Student: How does a binder grip a surface where acidic and basic side chains lie among hydrophobic ones and stretches of loop backbone? That is the problem posed by this site on a GST N-terminal domain-containing protein from the Terrabacteria group.

The target is: MEKQIKLYSNTGCSKCAMLKKWMAMKQIPYEELNISENEEARQNLLAKGYRQLPQIEIDGEIIEFEEYNDILKYV

The starting nanobody is: EVQLVESGGGVVQPGGSLRLSCAASGFILSEGDSYWYRQAAGIERELIAAIYRSGRTKYVDSVKGRFTISRDNSENTMYLQMNSLRAEDTGLYYCATFRVGDTGQIDEYWGQGTLVTVSS

Computed backbone of the complex, before any changes:
């Protein structure tokens, strides 16, 4: 079964743009959730206590990473 | 210090109109996405209208054609024009604004609410 990868972002977020570029380079597919235009996604992120973008959710759980290559452990 | 102050609530008959204001200080509204929410007694707070940084607007179906959100950037104030009011529009109306900074931090700000009562 394919992993369900969601990337929380916002327009104008440079860290979000860098992560998206890295994920494309690694050919990791994901669904982008732009929190400016997706109220459900924004409220989900805030209710879980996250106040920083970008965030990556894999199979319903927000993952923690210190560098991008840490993400590879989950895919 | 960021503050959002709602005003313009009151008592009105069905079919009437009200204009709510949300004046911001310590924050430039055009740099964020701004929203009106409402909360009736015993119901979760619901989003009813949005105006984004781009100026694009969004409404829930129950208020489309009756409510208009707008922003006056020179006065740093957001408005909600409410026409053809119905009893089910009664509730506390909150303005909110959200911004994501260039480092990805999420700032969220809320007003205290203004009461709208639609009764005959």
């Amino acid at each position: 079964m394919e992993k369900q990868i969601k990337l929380y972002s916002n327009t104008g977020c440079s860290k979000c743009a860098m992560l998206k570029k890295w994920m494309a380079m690694k050919q990791i597919p994901y669904e982008e959730l732009n929190i400016s235009e997706n109220e459900e996604a924004r409220q989900n992120l805030l209710a879980k206590g996250y106040r920083q973008l970008p965030q990556i959710e894999i199979d319903g759980e927000i993952i923690e990473f210190e560098e991008y290559n840490d993400i590879l452990k989950y895919v | 210090e960021v503050q959002l102050v709602e005003s313009g609530g009151g008592v009105v008959q069905p079919g009437g109109s009200l204009r709510l204001s949300c004046a911001a200080s310590g924050f430039i509204l055009s740099e964020g996405d701004s929203y009106w929410y409402r909360q009736a007694a015993g119901i979760e707070r619901e989003l009813i209208a949005a105006i984004y940084r781009s100026g694009r607007t969004k409404y829930v179906d129950s208020v489309k054609g009756r409510f208009t959100i707008s922003r006056d950037n020179s006065e740093n104030t957001m408005y909600l024009q409410m026409n053809s009011l119905r009893a089910e529009d009664t509730g506390l109306y909150y303005c909110a604004t959200f911004r994501v900074g260039d480092t990805g931090q999420i700032d969220e700000y809320w007003g205290q609410g203004t009461l709208v009562t639609v009764s005959s």

Tutor: We can compare variants, making each step's replacements in the best design so far, the template. All structures and binding effects here are computed estimates, untested by experiment. Numbering runs sequentially along each chain and follows no antibody scheme.

Student: Does Thr103Lys/Gly104Ser/Glu108Met raise, lower or preserve binding?

Tutor: It lowers predicted binding. In the template's CDR3, Thr103 and Gly104 make backbone hydrogen bonds to target Gln52, Gly104 also bonds to target Leu53, and Glu108 forms a salt bridge with target Arg51. The variant cannot be placed reliably, so which contacts survive is unknown.

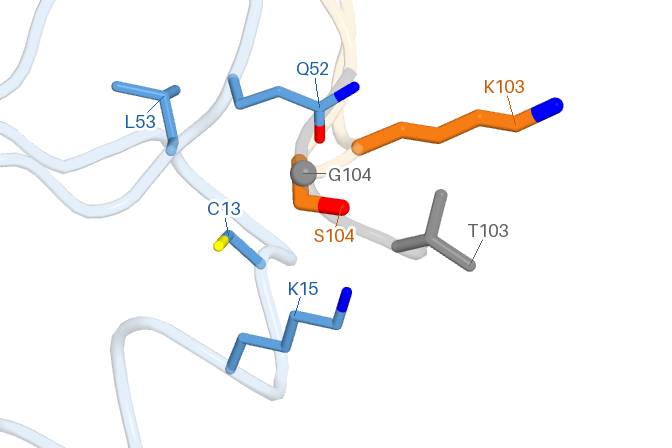
Gly104Ser and Thr103Lys, with old side chains gray, new ones orange, and target Cys13, Lys15, Gln52 and Leu53 blue. Dashes in these pictures mark polar contacts in a single prediction; the description keeps to bonds found in a majority of the models.

Student: How does binding shift, if at all, with Tyr52Met/Arg56Lys/Ile106Ser?

Tutor: The prediction shifts sharply downward. Binder Ile106 nestles against target Ile35, Leu46, Arg51 and Leu53. A small polar serine would probably leave that largely hydrophobic patch unfilled, though the pose is uncertain and two CDR2 residues also change.

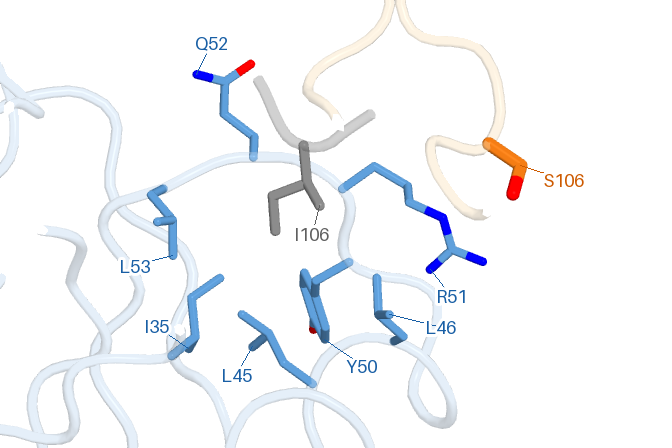
Ile106Ser, laid onto the template's pose, near target Ile35, Leu46, Arg51 and Leu53.

Student: Would you expect Tyr52Asn/Val100Asn/Thr103Gln to help the binder engage?

Tutor: No, it should hinder engagement. Binder Val100 rests on target Asn10 and Leu53, and an amide may be a poorer partner for that leucine. No dependable model shows the new contacts.

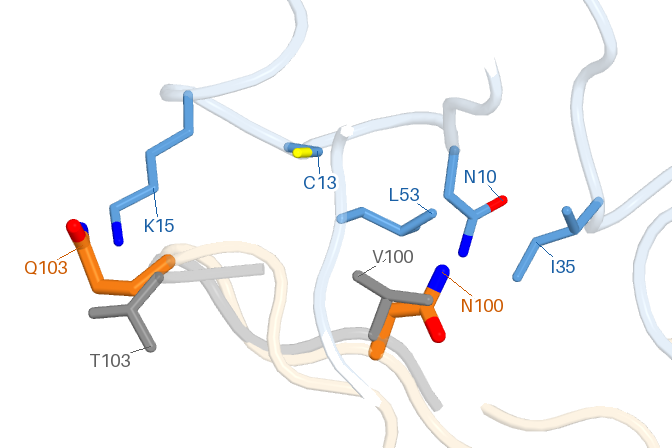
Val100Asn and Thr103Gln beside target Asn10, Cys13 and Leu53.

Student: Should Asp33Glu/Tyr35Glu/Gly104Arg be considered a gain-of-binding variant?

Tutor: No, it is predicted to lose heavily. It removes the Tyr35 ring that lies against target Arg42, and adds bulk where Gly104 meets the target backbone. Either could matter, but the resulting arrangement is unresolved.

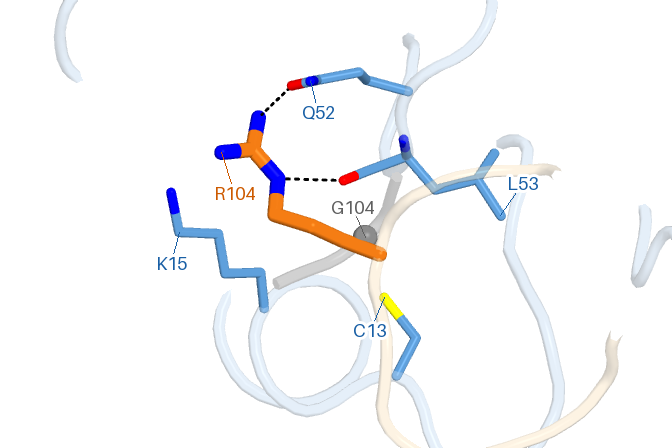
Gly104Arg with target Cys13, Lys15, Gln52 and Leu53.

Student: Is Arg56Tyr/Lys58Arg/Ile106Arg expected to increase affinity?

Tutor: No, a large decrease is expected. Tyrosine cannot reproduce Arg56's salt bridge to target Glu37, and Arg106 brings charge to a position facing hydrophobic residues. With the pose unsettled, both explanations are inferences.

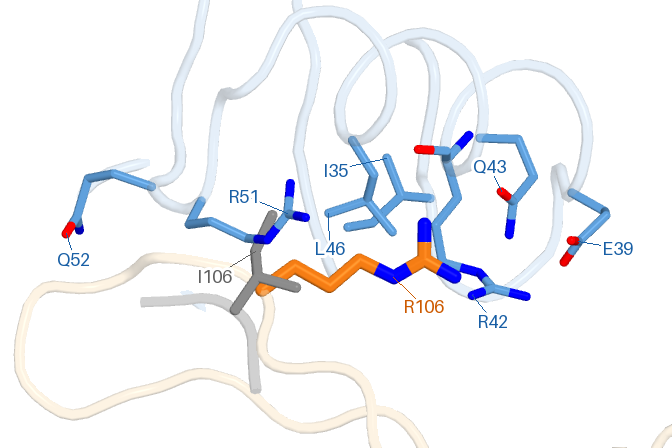
Ile106Arg, laid onto the template's pose, near target Ile35, Arg42, Leu46 and Arg51.

Student: What does Asp33Ser/Asp102Gln/Glu108His do to binding?

Tutor: It raises predicted binding, and this becomes the template. Both aspartates only graze the target, whereas Ser33 hydrogen-bonds to the backbone of target Ser36 and Gln102 pairs backbones with target Ser14. Position 108 trades its salt bridge for a hydrogen bond to target Arg42 and packing on target Leu46, which may suit histidine's polar ring. The credit cannot be divided among the three.

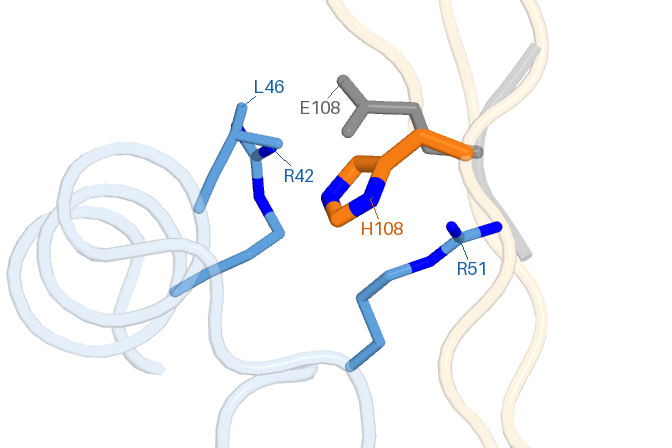
Glu108His among target Arg42, Leu46 and Arg51.

Student: Which way, if any, does binding shift with Tyr52Ala?

Tutor: Upward in the prediction, so Ala52 is carried forward. It keeps tyrosine's contact with target Glu37 but gives up the hydrogen bond to target Glu39. Binder Ala50 and Arg53 now reach target Glu39 and Thr11 respectively, while Ser33 and Gln102 lose their hydrogen bonds. Perhaps CDR2 settles differently, but these mixed changes do not clearly explain the gain.

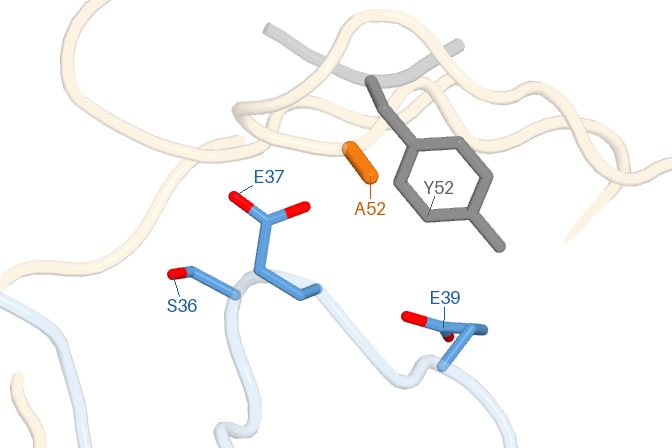
Tyr52Ala beside target Ser36, Glu37 and Glu39.

Student: Would Ser33Asp/Ala52Tyr/Phe98Met help engagement?

Tutor: Yes, it should help, and it becomes the template. Asp33 turns simple contact with target Ser36 into a hydrogen bond, and Tyr52 still lies on target Glu37. Met98 keeps phenylalanine's packing on target Ile35, Ser36 and Arg42 but leaves Asn10. Binder Tyr35 gains a hydrogen bond to the target's Ser36 backbone, and binder Tyr37 regains one to target Glu39.

Since positions 33 and 52 return to earlier residues, flexible methionine may be what permits this fit, although it is never tested alone.

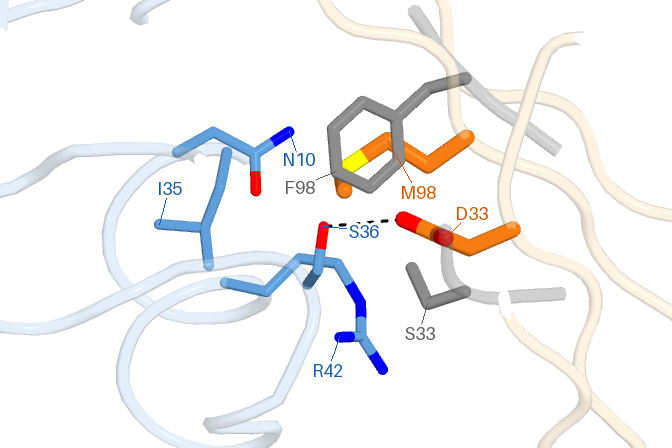
Phe98Met and Ser33Asp with target Asn10, Ile35, Ser36 and Arg42.

Student: Does Tyr52Leu/Gln102Asp/His108Tyr count as a gain in binding?

Tutor: No, it loses modeled binding. Leu52 and Tyr108 preserve packing on target Glu37 and Leu46, and Tyr108 adds a hydrogen bond to target Gln43. Asp102, however, drops the backbone bond to target Ser14, which may contribute.

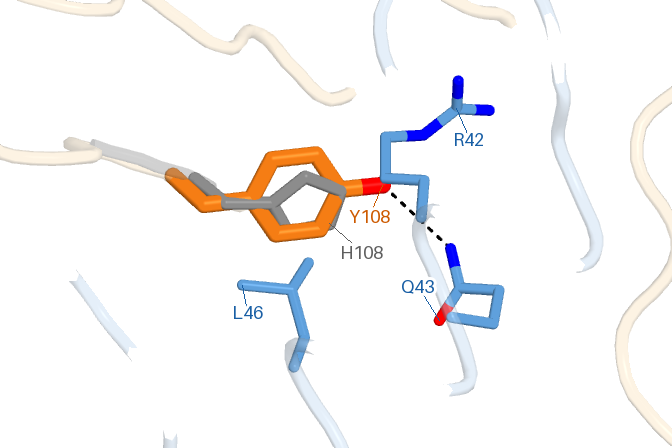
His108Tyr near target Arg42, Gln43 and Leu46.

Student: Should affinity increase with Val100Gln/Gly104Gln/His108Trp?

Tutor: No, a steep decrease is expected. All three side chains grow, at positions already touching target Asn10, Leu53 or Leu46. Crowding is plausible, but there is no trustworthy pose to confirm it.

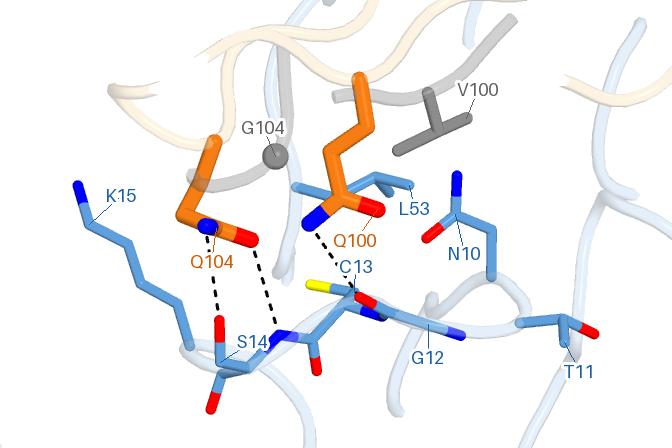
Val100Gln and Gly104Gln near target Asn10, Cys13 and Leu53.

Student: Does Asp33Glu/Tyr35Arg/Tyr52Phe raise binding, lower it or leave it alone?

Tutor: It greatly lowers predicted binding, despite new salt bridges from Glu33 to target Arg42 and from Arg35 to target Glu39. Arg35 puts positive charge beside target Arg42, which loses its hydrogen bonds from binder Tyr35 and Tyr37. Phe52 moves from target Glu37 to Ser36. The new ion pairs apparently cannot repay the disruption.

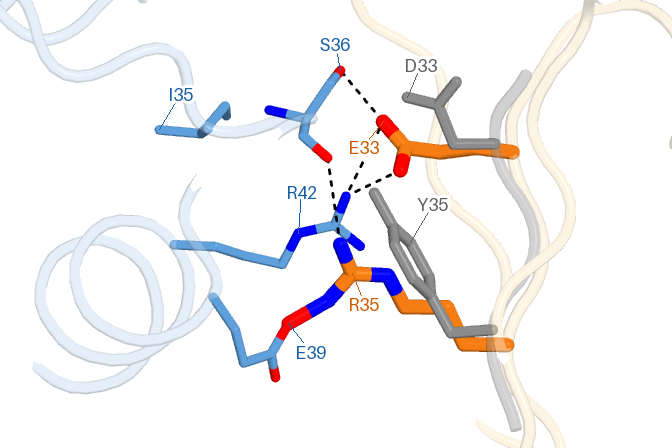
Tyr35Arg and Asp33Glu with target Ser36, Glu39 and Arg42.

Student: How does binding respond to Tyr35Lys alone?

Tutor: It shifts downward in the model. Lysine keeps the bond to the target's Ser36 backbone and adds a salt bridge to target Glu39. But tyrosine's packing and hydrogen bond with target Arg42 give way to a close approach of like charges. This single replacement suggests that partnering the arginine matters more here than pairing with the glutamate.

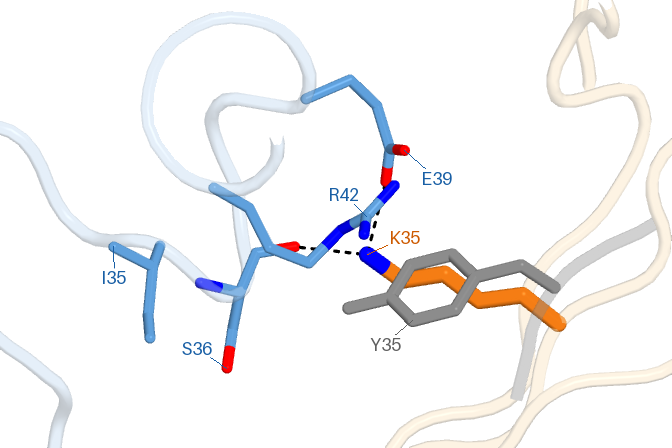
Tyr35Lys with target Ser36, Glu39 and Arg42.

Student: Would you expect Tyr35Val/Val100Ser/Gln105Leu to help?

Tutor: No, it should hinder engagement severely. Valine cannot supply Tyr35's side-chain hydrogen bonds, and serine offers target Leu53 less nonpolar surface than Val100. Binder Gln105 has little contact to lose. The variant's own placement is unclear.

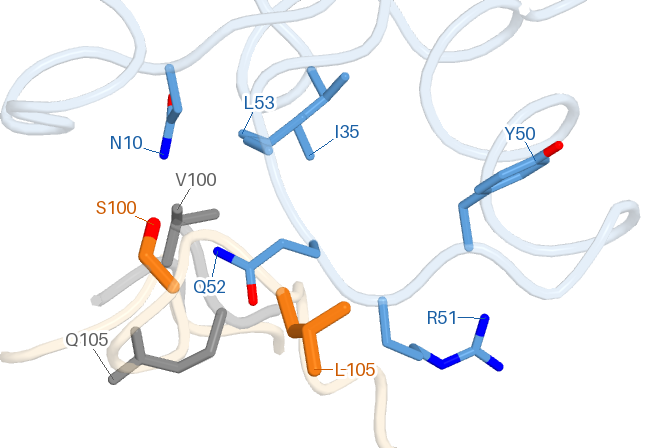
Val100Ser and Gln105Leu, laid onto the template's pose, near target Asn10, Arg51, Gln52 and Leu53.

Student: Is Asp33Ile/Tyr52His/Arg56Glu a gain-of-binding variant?

Tutor: No, the computed loss is large. Ile33 touches target Ser36 without hydrogen bonding, and binder Tyr35 loses its bond there too. Neither His52 nor Glu56 holds on to target Glu37. Reversing the charge at 56 removes a salt bridge and may add repulsion.

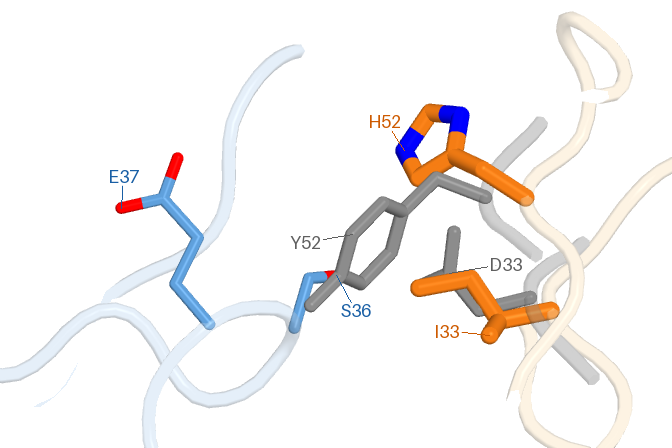
Tyr52His and Asp33Ile beside target Ser36 and Glu37.

Student: Is higher affinity expected from Tyr35Trp/Thr103Leu/Ile106Tyr?

Tutor: No, much lower affinity is expected. Tyr106 extends isoleucine's reach to target Leu45 and Tyr50, but Trp35 abandons target Ser36 and Arg42 for Gln43 and Leu46, and Leu103 loses the backbone bond to target Gln52. Extra packing seems a poor substitute for those hydrogen bonds.

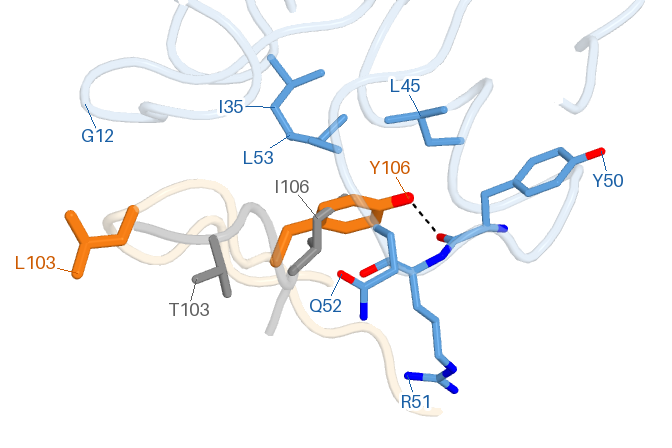
Ile106Tyr and Thr103Leu with target Gly12, Leu45, Tyr50 and Gln52.

Student: Is binding raised, lowered or preserved by Tyr52Arg/Gly104Tyr/Gln105Asn?

Tutor: Lowered substantially, by prediction. Binder Gly104 pairs backbones with target Leu53, an approach that may be easiest without a side chain. That remains a guess, given the accompanying replacements and an ill-defined complex.

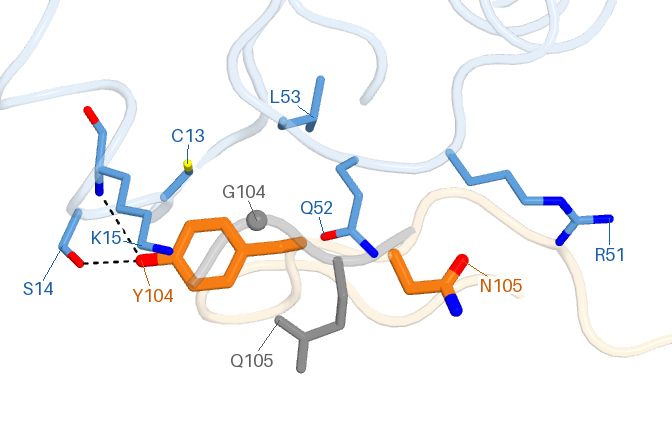
Gly104Tyr and Gln105Asn near target Lys15, Gln52 and Leu53.

Student: Does binding shift with Asp33His/Met98Phe/Gln102Asp?

Tutor: The estimate shifts far downward. The template's bonds to target Ser36 and Ser14 are at stake, along with Met98's packing, but no convincing pose emerges. Phe98 and Asp102 both occur in the starting design, so neither rules out this interface by itself.

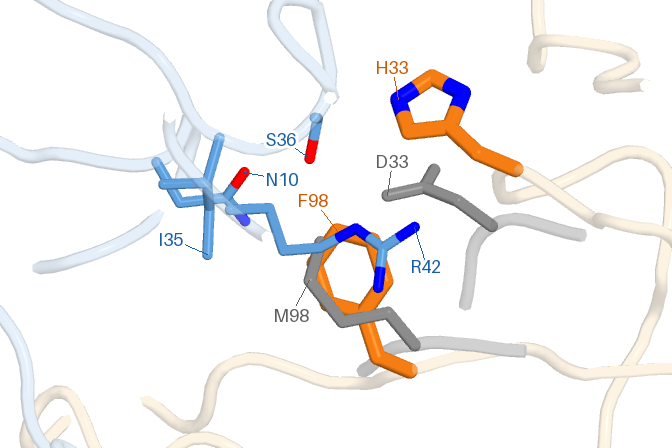
Met98Phe and Asp33His with target Ile35, Ser36 and Arg42.

Student: Might Tyr52Leu/Val100Thr/His108Tyr help the binder engage?

Tutor: No, it should hinder engagement. Thr100 gains a hydrogen bond to target Asn10 but loses valine's contact with target Leu53. Leu52 stays on target Glu37, and Tyr108 again bonds to target Gln43. That pair also appears in an earlier losing step, so threonine cannot take all the blame.

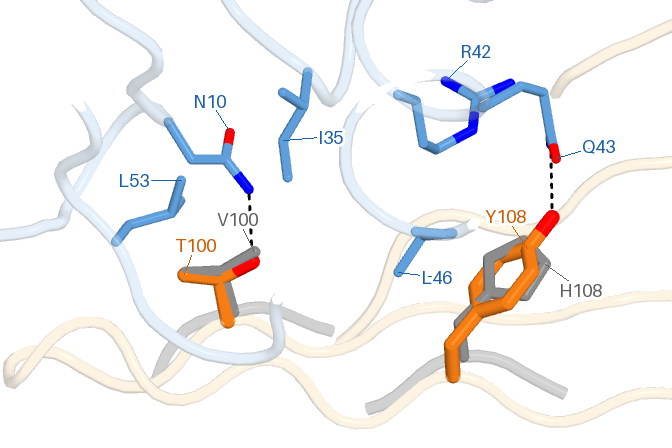
Val100Thr and His108Tyr near target Asn10, Gln43, Leu46 and Leu53.

Student: Should Tyr35Phe/Arg56Leu/Met98Asp be considered a gain?

Tutor: No, a major loss of binding is predicted. It removes Tyr35's bonding hydroxyl and Arg56's charge, and puts a carboxylate where Met98 meets target Ile35. Each could hurt, but the new geometry is too uncertain to say.

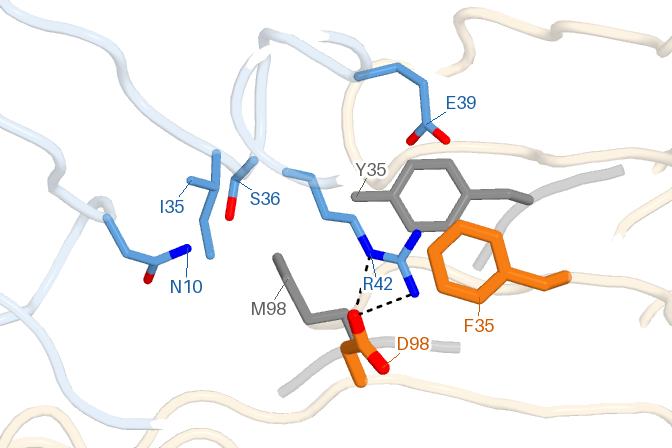
Met98Asp and Tyr35Phe with target Ile35, Ser36 and Arg42.

Student: Which design ranks best overall?

Tutor: The template produced by Ser33Asp/Ala52Tyr/Phe98Met. Its net difference from the start is Phe98Met/Asp102Gln/Glu108His, and it is predicted to bind far better, with a confidently modeled interface.

Its sequence is: EVQLVESGGGVVQPGGSLRLSCAASGFILSEGDSYWYRQAAGIERELIAAIYRSGRTKYVDSVKGRFTISRDNSENTMYLQMNSLRAEDTGLYYCATMRVGQTGQIDHYWGQGTLVTVSS

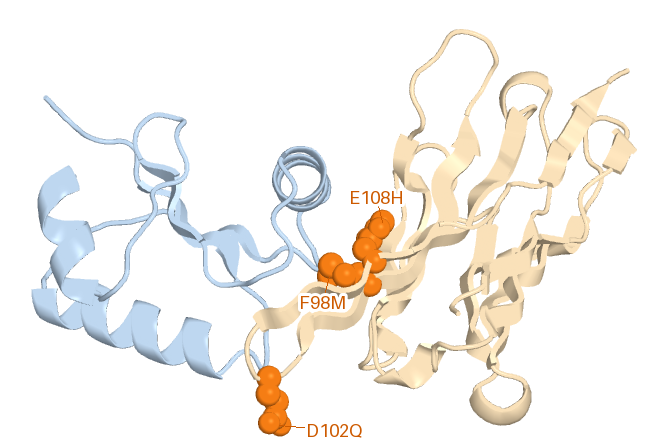
The whole final complex, with the target pale blue, the binder pale orange and the side chains of Phe98Met/Asp102Gln/Glu108His as orange spheres.

Student: So what does this target want from a binder?

Tutor: The predictions favor Tyr35 and Tyr37 as neutral hydrogen-bonding partners for target Arg42, Asp33 as an acceptor for target Ser36, and positive Arg56 opposite target Glu37. Position 52 can touch that glutamate with alanine or tyrosine.

In CDR3, they favor moderately sized nonpolar side chains, Met98, Val100 and Ile106, over target Ile35 and Leu53, with His108 against target Leu46. The backbones of Gln102, Thr103, Gly104 and Ile106 bond to the target's loops, with glycine preferred at 104.

They disfavor positive charge at 35 and, less certainly because those replacements come in groups, an acid at 56, polar residues at 100, bulk at 104, and a polar or oversized residue at 106. A new salt bridge or hydrogen bond is no assurance of a gain when existing contacts are lost along the way.